# Substitutions in an antibody Fv against a bacterial ACB domain-containing protein

Target, a bacterial ACB domain-containing protein (residues unprefixed): MSDLQARFDQAQIDVKGLSERPANMTLLRLYALYKQGAEGDAHGDKPGFTDIVGRYKFEAWEGLKGTLQDEAKQKYIDLVEELKSGATT

Starting Fv (heavy chain H:, light chain L:, each numbered sequentially): VH: QVQLVQSGAEVKKPGSSVKVSCKASGGTSDFSMTSWVRQAPGQGLEYLGYILALIDRARYNQKFKGRVTITADKSTSTAYMELSSLRSEDTAVYYCARSVISVNTLDLFPYWGQGTMVTVSS VL: DVVMTQSPLSLPVTLGQPASISCRSSQSLLDSNGDIQLYWFQQRPGQSPRRLIYKNSNRDSGVPDRFSGSGSGTDFTLKISRVEAEDVGVYYCMQGLTDSITFGQGTKLEIK

Computed backbone of the complex, before any changes:
Amino acid sequence: MSDLQARFDQAQIDVKGLSERPANMTLLRLYALYKQGAEGDAHGDKPGFTDIVGRYKFEAWEGLKGTLQDEAKQKYIDLVEELKSGATT
Amino acid sequence: QVQLVQSGAEVKKPGSSVKVSCKASGGTSDFSMTSWVRQAPGQGLEYLGYILALIDRARYNQKFKGRVTITADKSTSTAYMELSSLRSEDTAVYYCARSVISVNTLDLFPYWGQGTMVTVSS
Amino acid sequence: DVVMTQSPLSLPVTLGQPASISCRSSQSLLDSNGDIQLYWFQQRPGQSPRRLIYKNSNRDSGVPDRFSGSGSGTDFTLKISRVEAEDVGVYYCMQGLTDSITFGQGTKLEIK
Repeated sequence: MSDLQARFDQAQIDVKGLSERPANMTLLRLYALYKQGAEGDAHGDKPGFTDIVGRYKFEAWEGLKGTLQDEAKQKYIDLVEELKSGATT
Repeated sequence: QVQLVQSGAEVKKPGSSVKVSCKASGGTSDFSMTSWVRQAPGQGLEYLGYILALIDRARYNQKFKGRVTITADKSTSTAYMELSSLRSEDTAVYYCARSVISVNTLDLFPYWGQGTMVTVSS
Repeated sequence: DVVMTQSPLSLPVTLGQPASISCRSSQSLLDSNGDIQLYWFQQRPGQSPRRLIYKNSNRDSGVPDRFSGSGSGTDFTLKISRVEAEDVGVYYCMQGLTDSITFGQGTKLEIK
């Protein structure tokens, strides 16, 4: 397991321990960065058109197309650290 | 109850661009969707596309391939539709319509703007 | 794209008589939640479209109970039990199953 992968895994644990729930935009970005880091570019079936929450999640992930998996992992880690420190919401 | 107010009528020359605004007031949700529909004189309704404003993602009817751009300004609750390379066939009333979340699913088009007439003539 | 076909395109009706408008889709409009993604709109002369019926059979608030929607599979119907003068306008069906939203051609209802 690479140092980056270990830090990515730890960030996934840390995000569950946040004292305040992040804003909806931040939650979508966390989701998208996680998916891009773990699985790469968006793939699979889109949620049904009227599944608006699922659509937002899929579109956020698709918006990261072309971001390298390791880059997405690092951005995910950075965002979780900003949330832990209170530098962002 | 959401109210949608659109910008005023426009007269444009062929080859130019038009940008129509749609300001929303009343009930709001992070997960709403704003869509654009047009209607040429004496014709039916034609879908242009939509925007998911929270994440700034838009999808377009392929018929307009690169001529339509839909944007949003969350701070003013305003969506915009820009149509470029205008032709006489683009003469129409342009409507915005808003879909809102209901029980975690999208409730399609309960709210419509008053319409914006765009006339393309030389 | 899902093709929506309305008939008739012109519907002259005597006041107080029933009216029926047909809409056919090129594919099933049933989504994975069991909802039928078929909608009916009314456009009175000079006005914006107004939603009458959502998800096949549900009447919007403020829509008179003389309007009803029904259908299944690919065949759908809007019925007006007794046409009133205020019902003059164009009626559109719309599919909301896909993000390539499509409308029927419209049915112009007139009082003869």

All structures and effects described here are computed, and none has been confirmed by experiment.

## H:P110I

Relative to the starting Fv, H:P110I is predicted to favor complex formation. Neither side chain at this CDR-H3 position makes a steady target contact, but the Fv shifts on the target. H:F31 reaches L28, H:M33 meets I52 and the H:A53 backbone hydrogen-bonds to Y56, while other contacts, including H:Y50 with F49, are lost. Removing proline's backbone constraint may let the loop settle differently. This variant becomes the parent sequence.

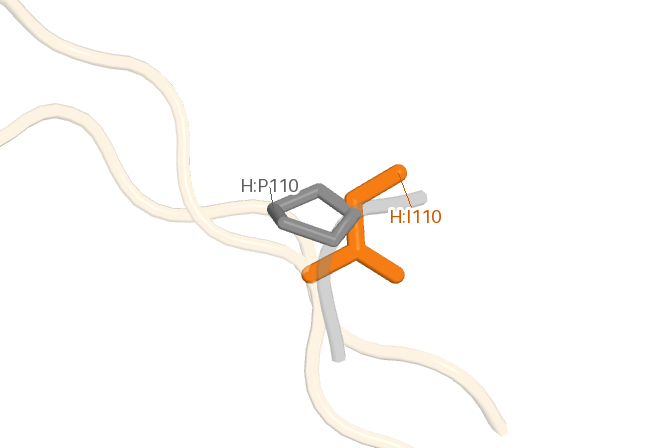
H:P110I, with the old binder laid onto the new pose, the old side chain gray and the new one orange; target residues, blue in close-ups, are too distant to appear. In every panel, a dashed line is a polar contact in that particular model; the description keeps to bonds found in a majority of the models.

## H:I55V

When H:I55V is introduced into the parent sequence, predicted binding is weakened. In CDR-H2, isoleucine lies against the helical target residues Y56, E59 and A60, whereas valine reaches only Y56. One carbon shorter, it seems too small to span this surface. Isoleucine stays.

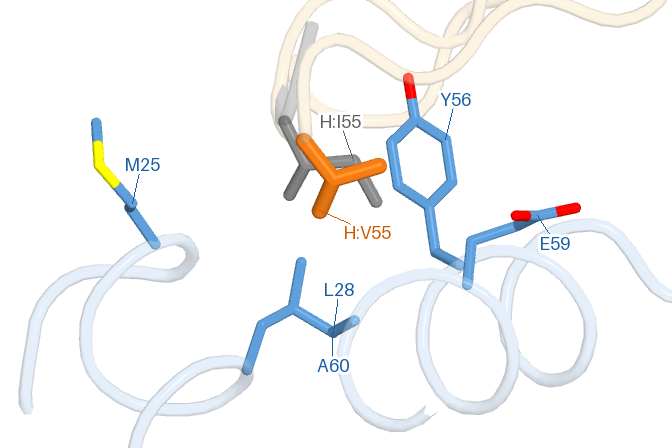
H:I55V beside target M25, L28, Y56, E59 and A60.

## H:L52I

With H:L52I, predicted binding goes down. This CDR-H2 leucine touches Y56 and E59, and isoleucine keeps only Y56. The pose shifts, breaking hydrogen bonds from H:D30 to N24, H:Y50 to R55 and the H:S32 backbone to Y56. The two side chains are equal in size, so branching nearer the backbone is the likely problem. Leucine is kept.

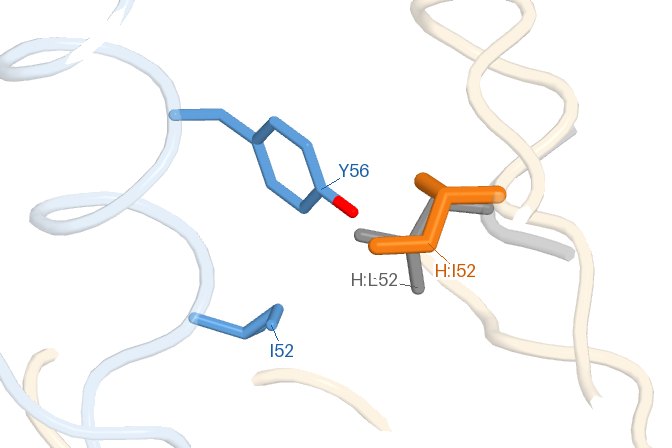
H:L52I near target I52 and Y56, with the old binder laid onto the new pose.

## H:F31N

In this binder, H:F31N sharply reduces predicted binding. The CDR-H1 phenylalanine rests against N24, L28 and Y56. Asparagine contacts only Y56, adding a hydrogen bond to it, and the Fv moves, losing the H:D30 bond to N24 and the H:M33 contact with I52. A small polar group apparently cannot replace the ring's broad nonpolar surface. The substitution is dropped.

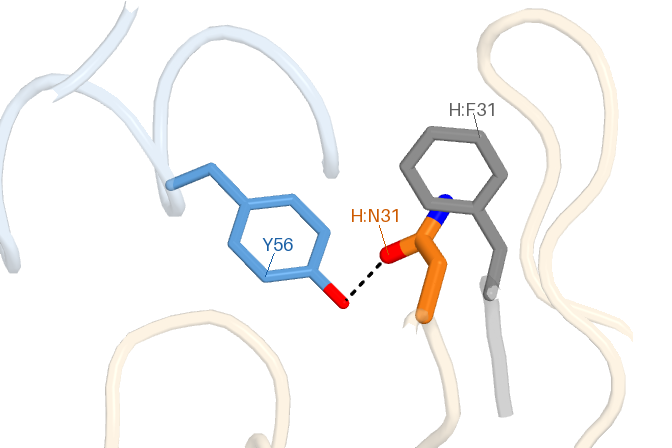
H:F31N near target Y56, with the old binder laid onto the new pose.

## H:S32V

Relative to the parent sequence, H:S32V is predicted to disfavor complex formation. Both residues bond to Y56 through the CDR-H1 backbone, so the local contact does not explain the result. Farther away, H:L108 leaves I52, and H:R57 trades a hydrogen bond to the E59 backbone for a salt bridge with E62. Serine stays.

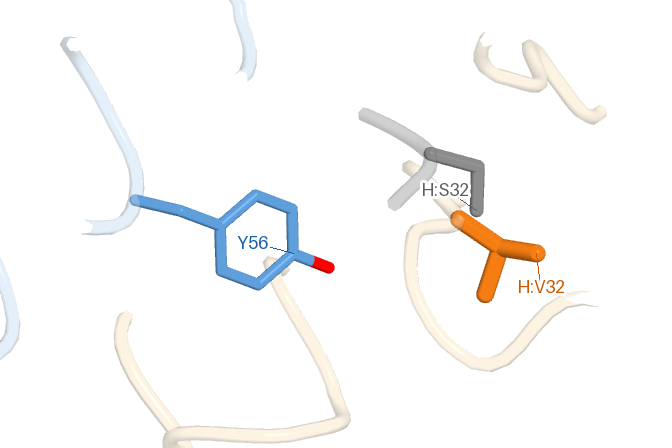
H:S32V beside target Y56.

## H:M33L + L:D99E

When H:M33L + L:D99E is introduced, modelled binding is weakened. In CDR-H1, methionine contacts I52, while leucine contacts F49 instead. In CDR-L3, aspartate forms salt bridges with K46 and R55, despite lying near the like-charged E59. The longer glutamate keeps R55 and touches F49 but gives up K46. Either loss could matter, and the substitutions are not tested apart. Neither is kept.

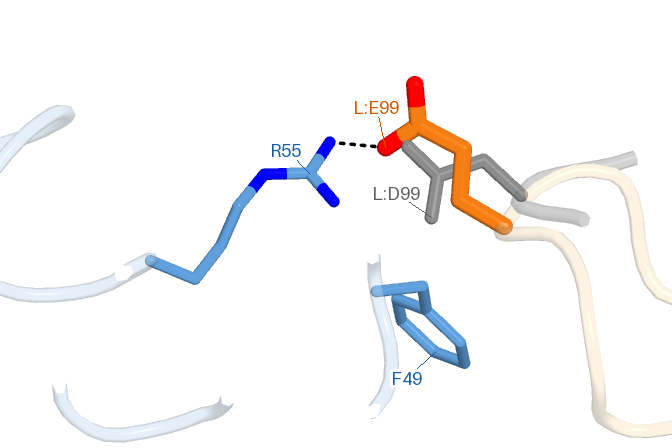
L:D99E near target F49 and R55, with the old binder laid onto the new pose.

## H:F31Y

With H:F31Y, computed binding goes down. Tyrosine preserves the contacts with N24 and Y56 but not L28, and the H:L54 backbone loses its hydrogen bond to Y56. The added hydroxyl may be poorly accommodated on this partly nonpolar patch. Phenylalanine remains.

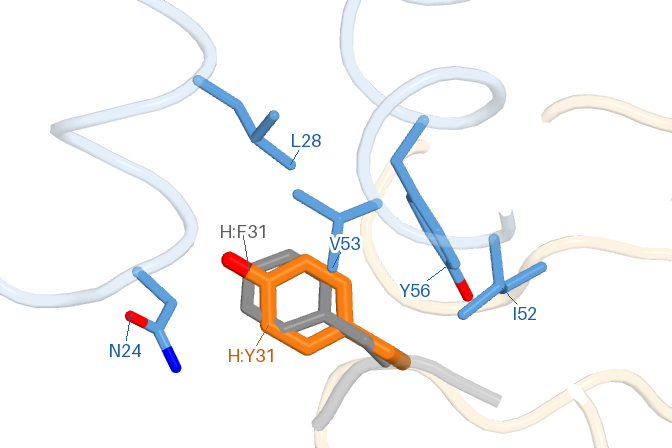
H:F31Y among target N24, L28, I52, V53 and Y56.

## H:S99Y

In this binder, H:S99Y boosts predicted binding. The CDR-H3 serine touches only I52, whereas tyrosine also reaches F49 in the adjoining target loop. Its ring plausibly fills space beside these hydrophobic residues, outweighing the lost contacts of H:I55 with A60 and H:L108 with I52. H:S99Y joins the parent sequence.

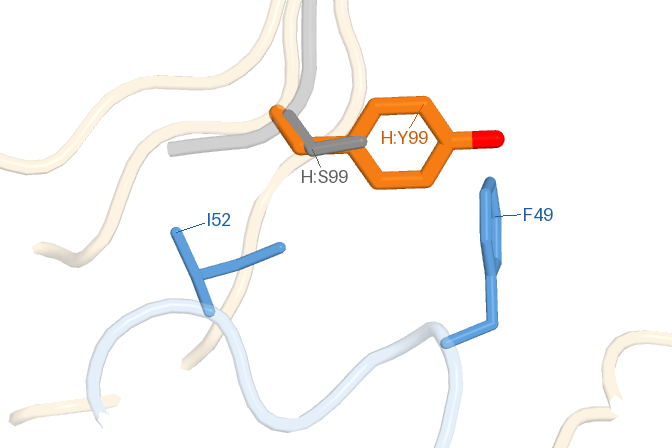
H:S99Y beside target F49 and I52.

## H:L108N

Relative to the parent sequence, H:L108N is predicted to leave complex formation about the same. Leucine in CDR-H3 leans on T50, and asparagine instead hydrogen-bonds to that residue's backbone. The polar interaction seems to offset the lost packing. Leucine is retained.

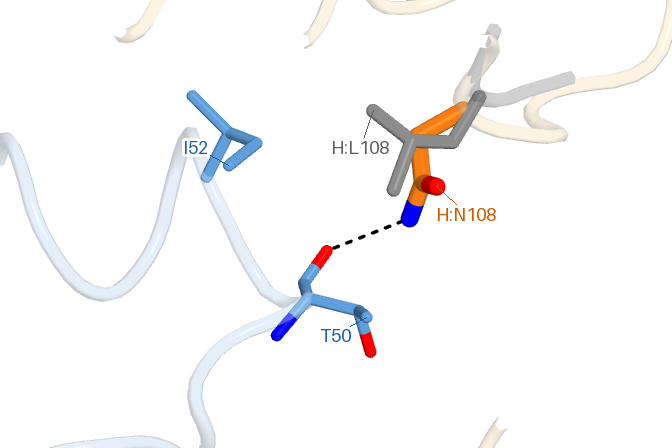
H:L108N near target T50 and I52.

## H:I101V

When H:I101V is introduced, predicted binding is essentially unchanged. Both side chains contact I52 from CDR-H3, suggesting that isoleucine's extra carbon adds little here. The parent sequence keeps isoleucine.

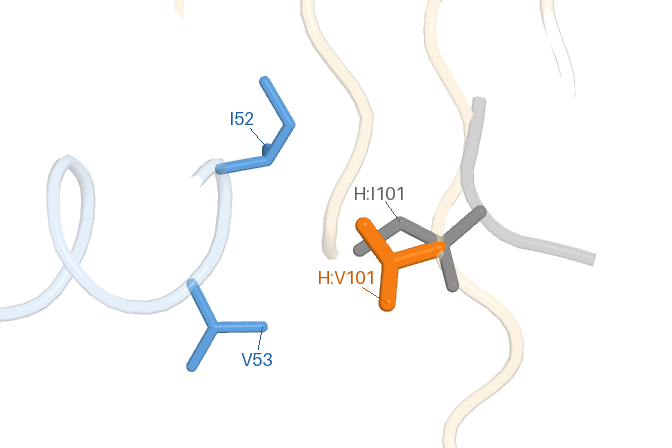
H:I101V near target I52 and V53.

## H:I55W

With H:I55W, predicted binding falls steeply. In the current parent sequence, isoleucine sits against M25, Y56 and E59. The variant cannot be placed reliably on the target, so its contacts are unknown, though the indole may simply be too bulky for the site. The substitution is dropped.

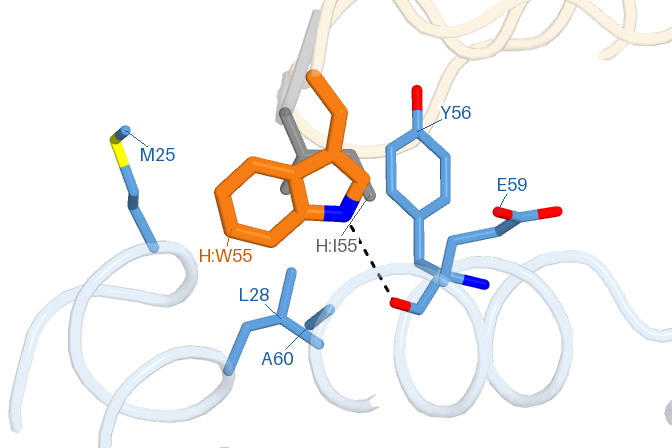
H:I55W with target M25, L28, Y56, E59 and A60.

## H:N104S + L:G96A

In this binder, H:N104S + L:G96A boosts modelled binding. The CDR-H3 position has no steady target contact before or after. In CDR-L3, glycine's backbone hydrogen bond to the F49 backbone gives way to alanine packing against F49. L:S32 also gains a hydrogen bond to D45, while L:Q37 loosens from G48 and F49. Extra nonpolar cover for F49 is a plausible cause, but neither substitution can be credited alone. Both enter the parent sequence.

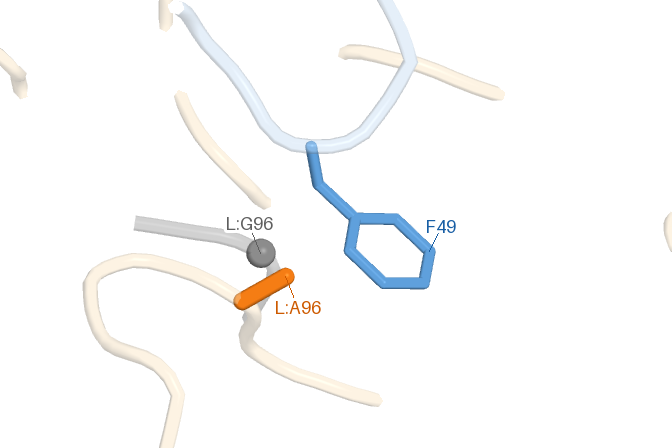
L:G96A beside target F49.

## H:F31Y + H:S32Y

Relative to the parent sequence, H:F31Y + H:S32Y is predicted to disfavor complex formation. H:Y31 keeps phenylalanine's contacts with N24, L28, V53 and Y56, and H:Y32 keeps the backbone bond to Y56, so the direct contacts offer no explanation. Elsewhere, H:I55 loses M25, L:S32 loses D45 and L:M94 loses F49. The outcome agrees with H:F31Y alone, leaving the role of H:S32Y unclear. Neither is carried forward.

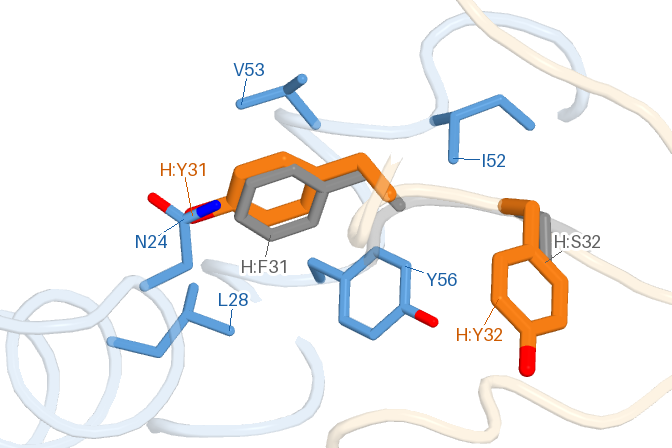
H:F31Y + H:S32Y among target N24, L28, I52, V53 and Y56.

## H:I55F + H:R57K

When H:I55F + H:R57K is introduced, predicted binding is greatly weakened. Phenylalanine adds L28 and A60 to isoleucine's contacts. Nearby in CDR-H2, lysine still touches E59 but lacks arginine's salt bridge to it. The ring's bulk, the lost charge pair or both could be responsible. The pair is dropped.

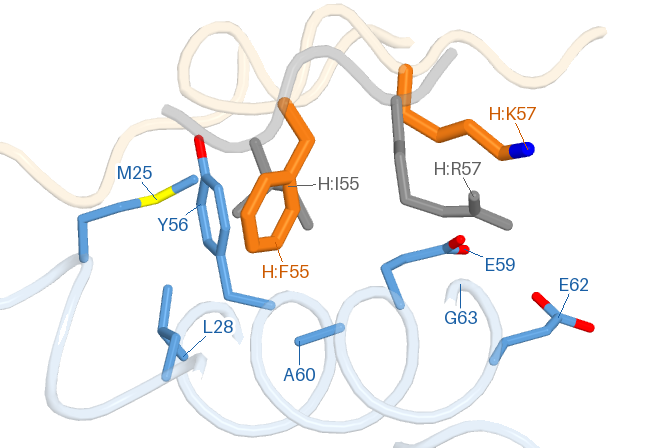
H:I55F + H:R57K near target M25, L28, Y56, E59, A60, E62 and G63.

## L:Q37I

With L:Q37I, computed binding goes down. The CDR-L1 glutamine only grazes G48 and F49, and isoleucine makes no lasting contact. The cost may be indirect, since L:S32 loses its bond to D45, L:M94 leaves F49 and H:L52 leaves R55. Glutamine stays.

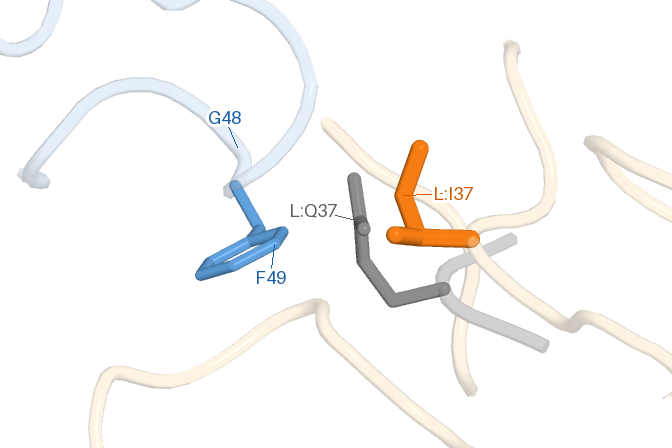
L:Q37I near target G48 and F49.

## H:L108M

In this binder, H:L108M does not appreciably alter predicted binding. Methionine rests against T50 as leucine does. Together with the asparagine variant, this suggests that the position accepts various medium-sized side chains able to reach T50. Leucine is kept.

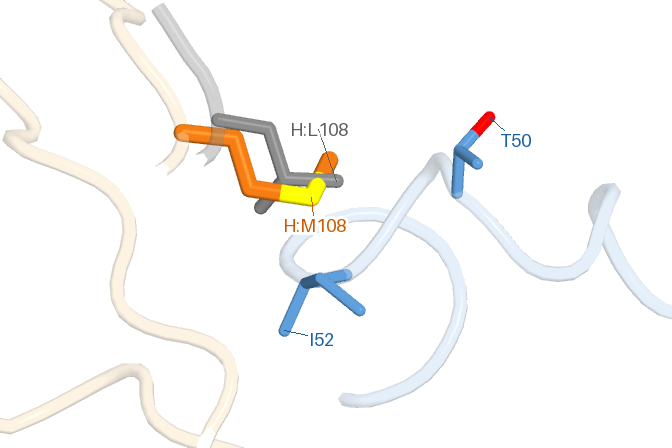
H:L108M near target T50 and I52.

## H:I55Y

Relative to the parent sequence, H:I55Y is predicted to strongly disfavor complex formation. Tyrosine retains M25, Y56 and E59, touches A60 and hydrogen-bonds to its backbone, so lost contacts do not explain the drop. Valine and every aromatic variant also fare worse, which suggests a site suited to isoleucine's size and shape. Isoleucine remains.

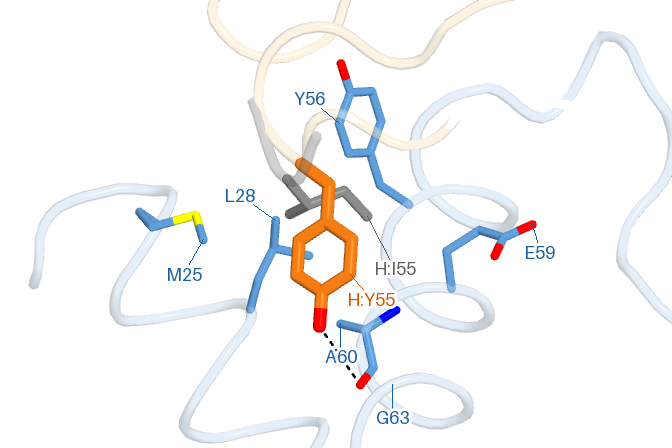
H:I55Y near target M25, L28, Y56, E59, A60 and G63.

## Final design: H:S99Y + H:N104S + H:P110I + L:G96A

The best design, predicted to bind far better than the starting Fv, is: VH: QVQLVQSGAEVKKPGSSVKVSCKASGGTSDFSMTSWVRQAPGQGLEYLGYILALIDRARYNQKFKGRVTITADKSTSTAYMELSSLRSEDTAVYYCARYVISVSTLDLFIYWGQGTMVTVSS VL: DVVMTQSPLSLPVTLGQPASISCRSSQSLLDSNGDIQLYWFQQRPGQSPRRLIYKNSNRDSGVPDRFSGSGSGTDFTLKISRVEAEDVGVYYCMQALTDSITFGQGTKLEIK

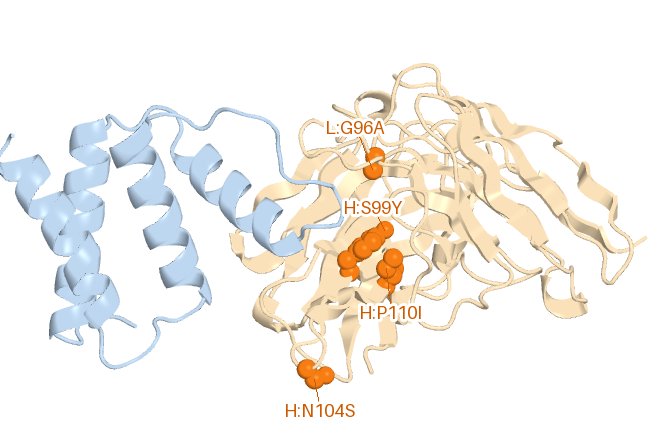
The final complex, with the target pale blue, the Fv pale orange and the side chains that differ from the start as orange spheres.

## What the predictions favor

The final interface is modelled with confidence and centers on two aromatic target residues, Y56 in a helix and F49 in a loop.

Around Y56, the predictions favor closely fitted nonpolar side chains: phenylalanine at H:31, leucine at H:52 and isoleucine at H:55. Backbone hydrogen bonds from H:S32, H:A53 and H:L54 support them. Around F49, they favor an aromatic ring at H:99, set among the nonpolar H:M33, L:M94, L:A96 and L:I101. Away from the contact surface, isoleucine is preferred to proline at H:110.

Complementary polar groups border these patches. H:R57 and H:R59 pair with E59, L:D99 pairs with K46 and R55, and H:D30 hydrogen-bonds to N24, although no variant isolates their contributions. H:101 tolerates valine, and H:108 tolerates asparagine or methionine.

The predictions argue against polar groups at H:31, a shorter or aromatic side chain at H:55, and the β-branched replacements tried at H:32, H:52 and L:37. On this target they appear to reward a side chain's fit more than the number of residues it touches.